The target is a 2Fe-2S ferredoxin-type domain-containing protein.

Target sequence: MATIYVTDRDGTEHQIDGTVGQSLMEALRELDYGVEALCGGMCSCATCHVFIESEWYTGLTPPQDDELELLEETESYQVSHSRLSCQVEFAAALAGIRLTIAPEE

Starting minibinder sequence: SDALVPELVERFAEKVRRTRSVDALIAEMRRIFAELAREEDPFRLGIRHMRLTTKTIERLYPERLELLRRVMQHPEFQRLWRDYMAAARAAR

Every structure and every change in binding described here comes from computation, not from experiment.

What happens when the binder's Arg89, in helix 5, is substituted to give Arg89Phe? The predicted loss is large. The arginine lies against the target's Asp65 and forms salt bridges with Asp65 and Asp66, whereas the phenylalanine candidate cannot be placed reliably on the target. An uncharged ring is presumably a poor partner for two carboxylates. The starting design remains the template, the best design so far, on which each candidate is built.

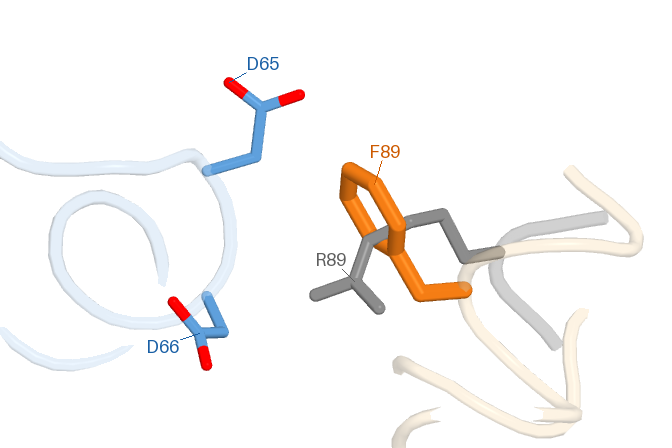
Arg89Phe beside the target's Asp65 and Asp66, with the old side chain in gray, the new one in orange and target residues in blue. Throughout, dashed lines are the polar contacts of just the one model drawn; the text follows the consensus of the predictions, so the two can differ.

How does a charge reversal in helix 3, Arg59Glu, fare? Predicted affinity decreases. The arginine only grazes the target's Glu105, and the glutamate finds no lasting partner. Although the binder's Trp81 gains contact with the target's Cys43, extra negative charge near an acidic surface may cost more. Arg59 stays.

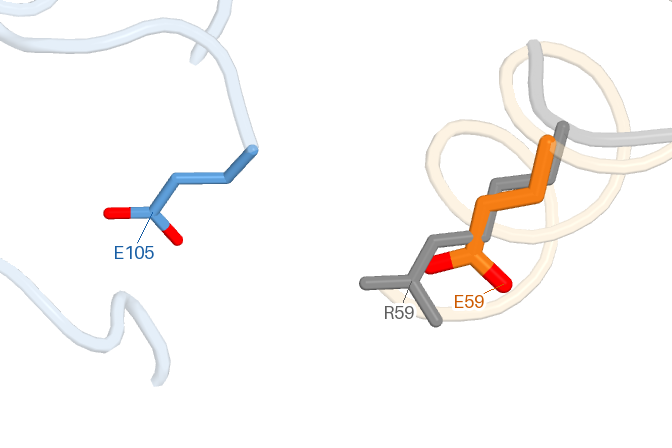
Arg59Glu with the target's Glu105.

What does Asp83Ala, in helix 5, do? It outperforms the template in silico and takes its place. Neither side chain touches the target consistently, so direct contacts do not explain the gain. Alanine may stabilize the helix, or shedding a negative charge may ease the approach to an acidic target. Elsewhere, the binder's Met72 now reaches the target's Cys45.

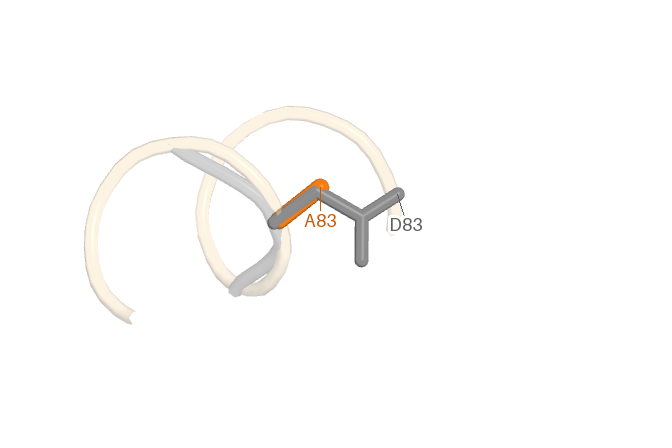
Asp83Ala, with no target residue near enough to be drawn.

Can one positive residue stand in for another in helix 3, as in Arg51Lys? The substitution is predicted to be severely damaging. Arginine hydrogen-bonds to the backbone of the target's Cys45, rests against Ala46, Leu70 and Glu73, and pairs with Glu105. Lysine keeps the last three and adds Thr74, but loses Cys45 and Ala46. The binder's Arg48, Met72 and Arg92 also give up contacts. Charge alone seems insufficient, and arginine's broad, flat end may fit this site better.

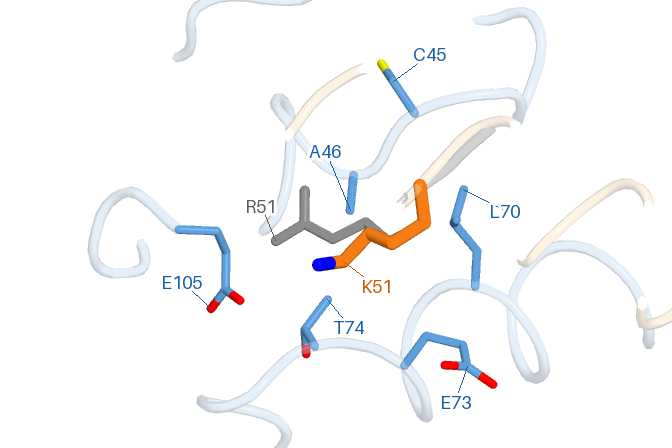
Arg51Lys among the target's Cys45, Ala46, Leu70, Glu73, Thr74 and Glu105.

What about Gln78Thr, in helix 5? Predicted affinity falls sharply. Both residues touch the target's Met42, so the local contact offers little explanation. Farther away, the binder's Phe43 loses the target's Glu69, and Met72 loses Cys45. Threonine branches close to the backbone and suits helices less well, which might shift the binder's fit. The template keeps glutamine.

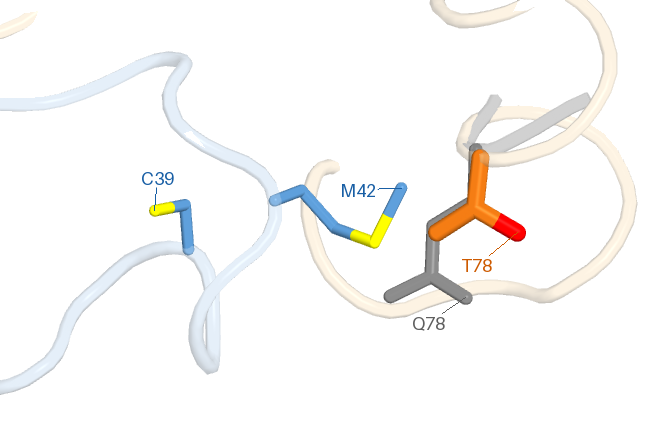
Gln78Thr near the target's Cys39 and Met42.

How does the binder respond to Ile47Arg, in helix 3? The predicted effect is strongly negative. Isoleucine sits against the target's Asp66, Glu69 and Leu70, while the arginine candidate yields no trustworthy bound arrangement. Acidic neighbors might seem to invite a positive charge, but this spot probably lacks room for a long side chain that needs water or well-placed partners around its tip.

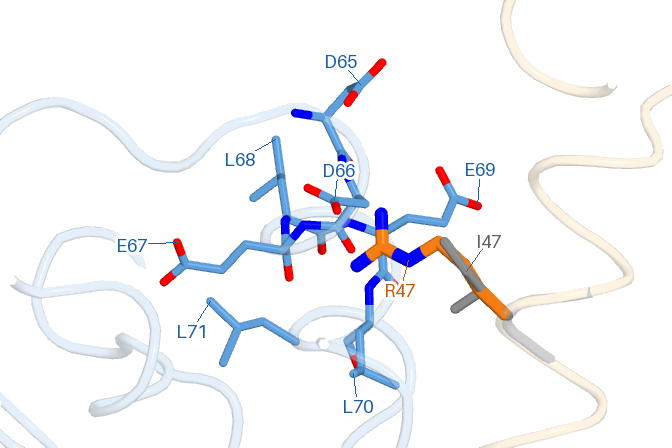
Ile47Arg, laid onto the template's pose, with the target's Asp65 through Leu71.

Does it matter which hydrophobic residue occupies position 72 of helix 4? Met72Leu brings a large predicted loss. Methionine spans the target's Leu38, Cys39, Ser44 and Cys45, but leucine reaches only the first two. The binder's Arg51, Thr54 and Trp81 each lose a contact as well. This target loop appears to need the reach and flexibility of an unbranched chain.

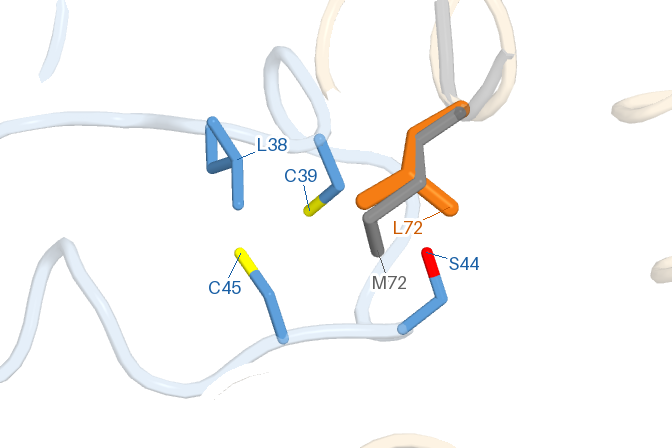
Met72Leu against the target's Leu38, Cys39, Ser44 and Cys45.

What follows from a neutral amide in helix 3, Arg51Gln? The candidate underperforms in silico. Glutamine stays against the target's Leu70 and Glu73 and hydrogen-bonds to the backbone of Ala46 and Leu70, but the bond to Cys45 and the salt bridge with Glu105 disappear. The binder's Leu68 and Arg92 lose contacts, while Trp81 gains one. Since glutamine does less harm than lysine, fit probably counts for more than charge here.

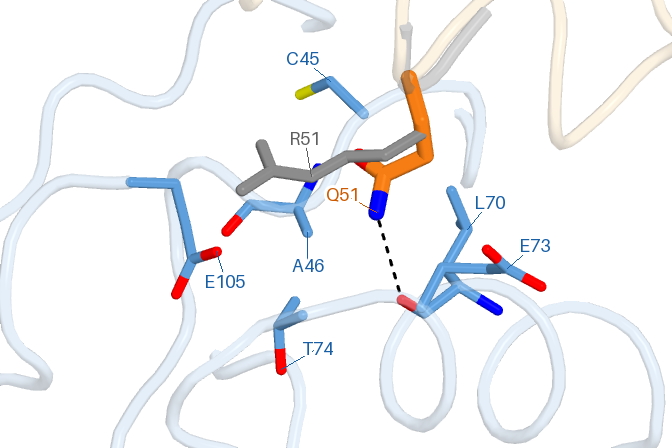
Arg51Gln among the target's Cys45, Ala46, Leu70, Glu73, Thr74 and Glu105.

And Phe43Val, also in helix 3? Predicted affinity drops steeply. The ring covers the target's Asp65, Asp66 and Glu69, and with valine the model settles on no dependable complex. Even acidic side chains have carbon stems that a ring can lie against, and valine is likely too small to cover them.

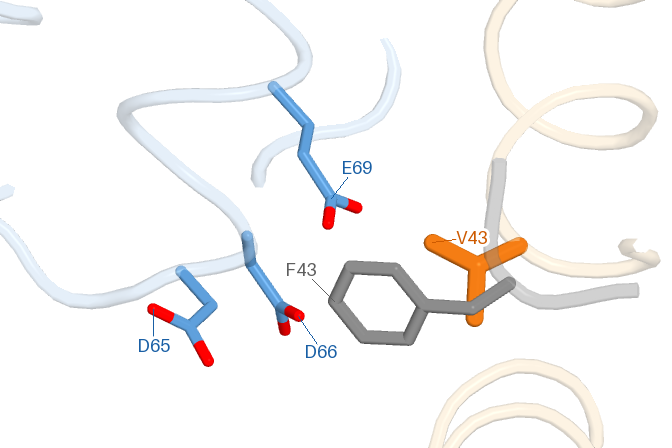
Phe43Val beside the target's Asp65, Asp66 and Glu69.

What comes of Leu68Val, in helix 4? This candidate falls far behind the template in silico. Leucine makes a hydrophobic contact with the target's Leu38, which the shorter valine only brushes. The binder's Met72 also loses Cys45, and Arg92 its salt bridge with Glu69. The shorter reach plausibly loosens the fit around Leu38, so leucine stays.

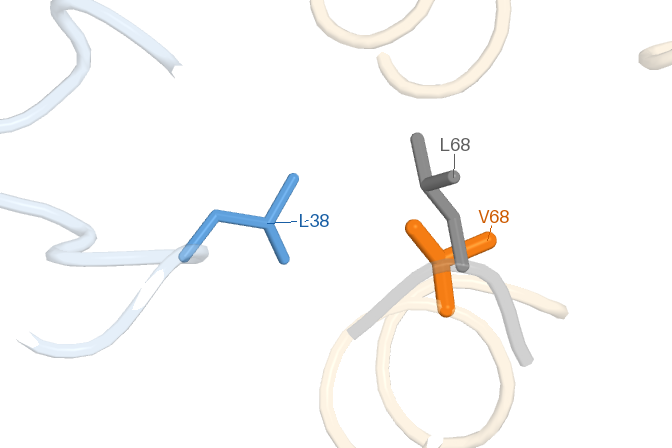
Leu68Val with the target's Leu38.

How does the charge reversal Glu58Arg, in helix 3, turn out? Predicted affinity increases, and this candidate becomes the template, carrying Ala83 with it. The glutamate sits near a like charge, the target's Glu36. Arginine forms salt bridges with Glu36 and Glu104, lies along Glu104 and Glu105, and hydrogen-bonds to the Glu105 backbone. The binder's Arg69 gives up its own bridge to Glu36, but turning repulsion into attraction seems to outweigh that.

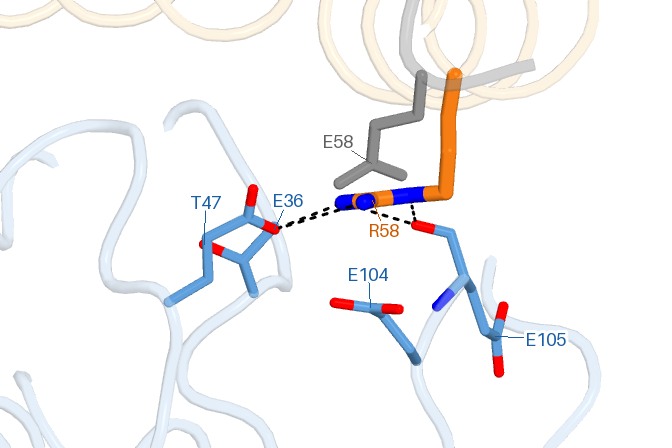
Glu58Arg with the target's Glu36, Thr47, Glu104 and Glu105.

What does an aromatic ring do at position 51? Arg51Tyr is predicted to be advantageous and joins the template. Tyrosine preserves the contacts with the target's Leu70 and Glu73, adds Thr74, and trades the salt bridge with Glu105 for a hydrogen bond. Lysine also reaches Thr74, so that contact alone is an unlikely explanation. A broad, rigid ring may fill the site better, and with Arg58 now beside Glu105, a charge here may be easier to spare.

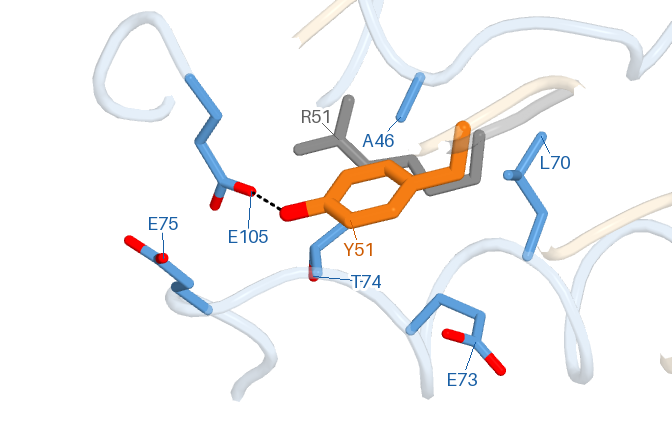
Arg51Tyr among the target's Ala46, Leu70, Glu73, Thr74, Glu75 and Glu105.

Does ring size matter in helix 5? Trp81Tyr leaves predicted affinity about where it was. Tryptophan hydrogen-bonds to the backbone of the target's Met42 and touches Met42, Cys43 and Ser44, whereas tyrosine retains only Ser44. The binder's Arg44 and Arg89 lose some contact too. These losses would suggest a penalty, so the contacts do not account for the result. With no gain, Trp81 stays.

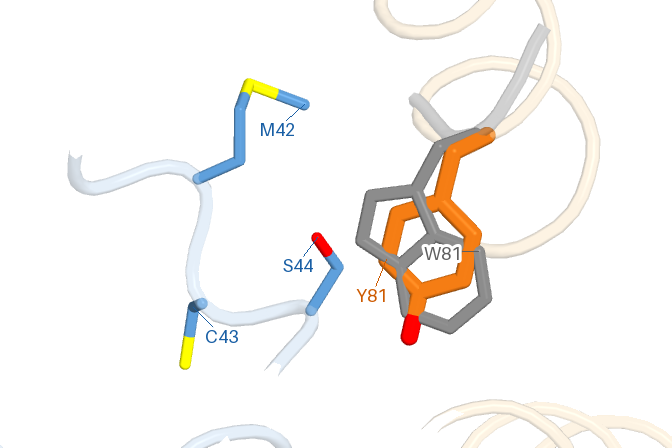
Trp81Tyr with the target's Met42, Cys43 and Ser44.

What if position 47 shrinks, as in Ile47Ala? The substitution is predicted to be tolerated, without improving on the template. Alanine still touches the target's Glu69 and Leu70 but not Asp66. The binder's Tyr51 and Lys55 gain contact with the target's Glu105, while its Asp41 moves near the like-charged Glu69. Taken with the arginine result, this suggests a site that forgives lost volume more readily than added bulk and charge. Isoleucine is retained.

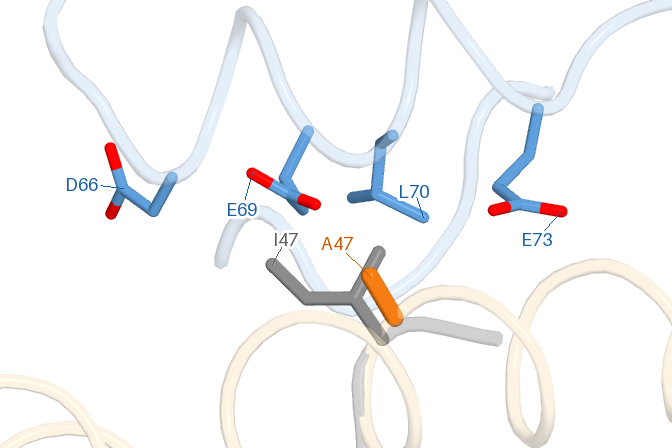
Ile47Ala beside the target's Asp66, Glu69, Leu70 and Glu73.

What is the effect of Phe77Met, in helix 5? The prediction is essentially neutral, and the template stands. Phenylalanine only skims the target's Ser44, and methionine makes no persistent contact, so there is probably little to lose. The binder's Met72 slips from Cys45 here too, which suggests that this contact alone does not explain the earlier large losses.

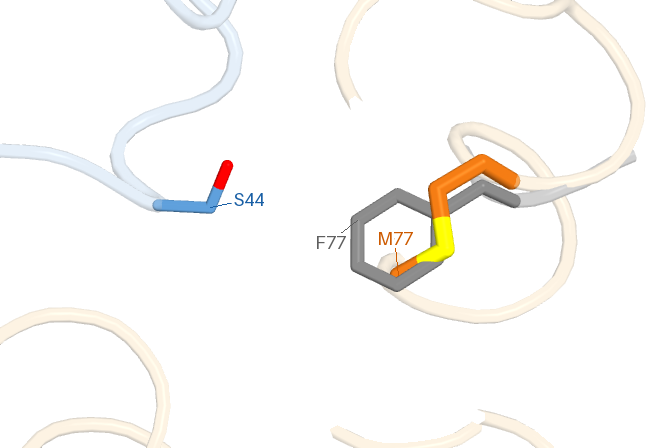
Phe77Met near the target's Ser44.

How does Arg48Lys, in helix 3, compare? Predicted affinity hardly moves, so arginine is kept. Lysine still lies against the target's Glu73 but forms no salt bridge with it, and the binder's Arg44 loses its bridge to Glu69. These pairs may contribute little individually, perhaps because water competes for the charges.

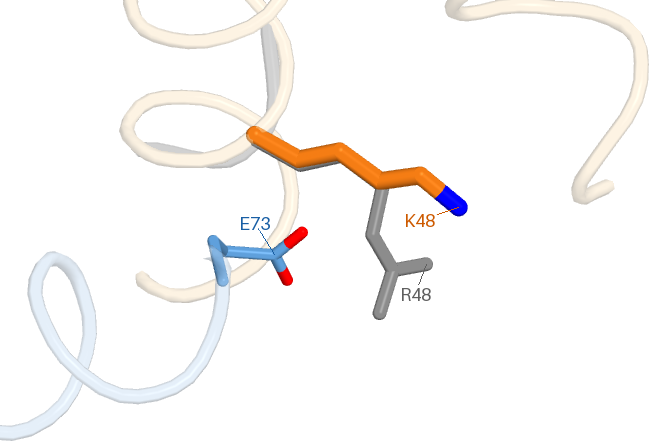
Arg48Lys with the target's Glu73.

What happens when position 51 loses its hydroxyl? Tyr51Phe performs on a par with the template in silico. The hydrogen bond to the target's Glu105 goes, but phenylalanine keeps Leu70, Glu73 and Thr74 and also rests against Ala46 and Glu105. The binder's Lys55 gains contact with Glu105 as well. The ring, more than the hydroxyl, thus appears to supply tyrosine's advantage. Tyr51 stays.

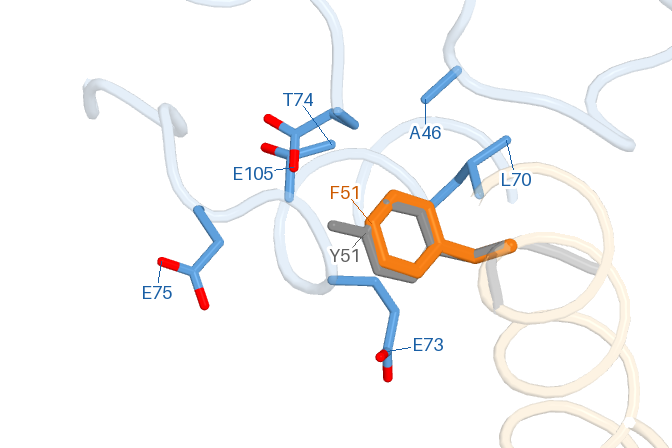
Tyr51Phe among the target's Ala46, Leu70, Glu73, Thr74, Glu75 and Glu105.

The best design overall carries Asp83Ala, Glu58Arg and Arg51Tyr. It shows a large predicted gain over the start, and its interface is modelled with confidence.

Final sequence: SDALVPELVERFAEKVRRTRSVDALIAEMRRIFAELAREEDPFRLGIRHMYLTTKTIRRLYPERLELLRRVMQHPEFQRLWRAYMAAARAAR

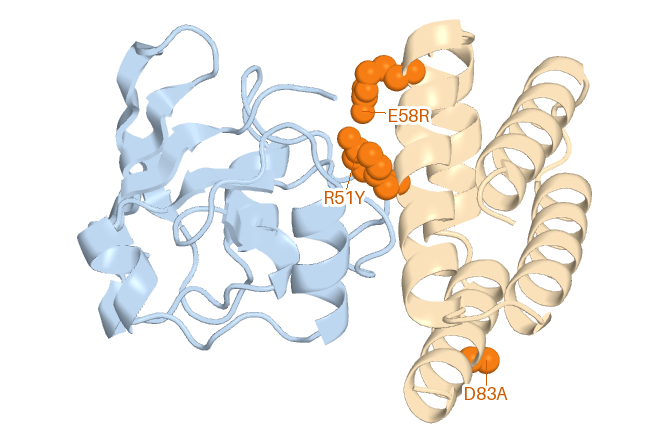
The final complex, with the target in pale blue, the binder in pale orange and the substituted side chains as orange spheres.

What, then, does this target want from a binder? Along its acidic helical face, the predictions favor a large ring at binder position 43, arginine at 89 beside the target's Asp65, and a small or medium nonpolar residue at 47. They favor tyrosine or phenylalanine at 51, over the target's Leu70, Glu73 and Thr74, and arginine at 58, between Glu36 and Glu104. Against the target loop from Leu38 to Cys45, they favor side chains with enough reach: the binder's Leu68, Met72 and Gln78. Binder positions 48, 77 and 81 accept the similar residues tried.

The predictions argue against acidic residues at binder positions 58, 59 and 83, and against shorter, branched replacements at 43, 68, 72 and 78. Nor do they favor positive charge everywhere on this acidic surface: arginine at 47 and lysine at 51 both bring large predicted losses, so a charge appears to help only where the side chain also fits.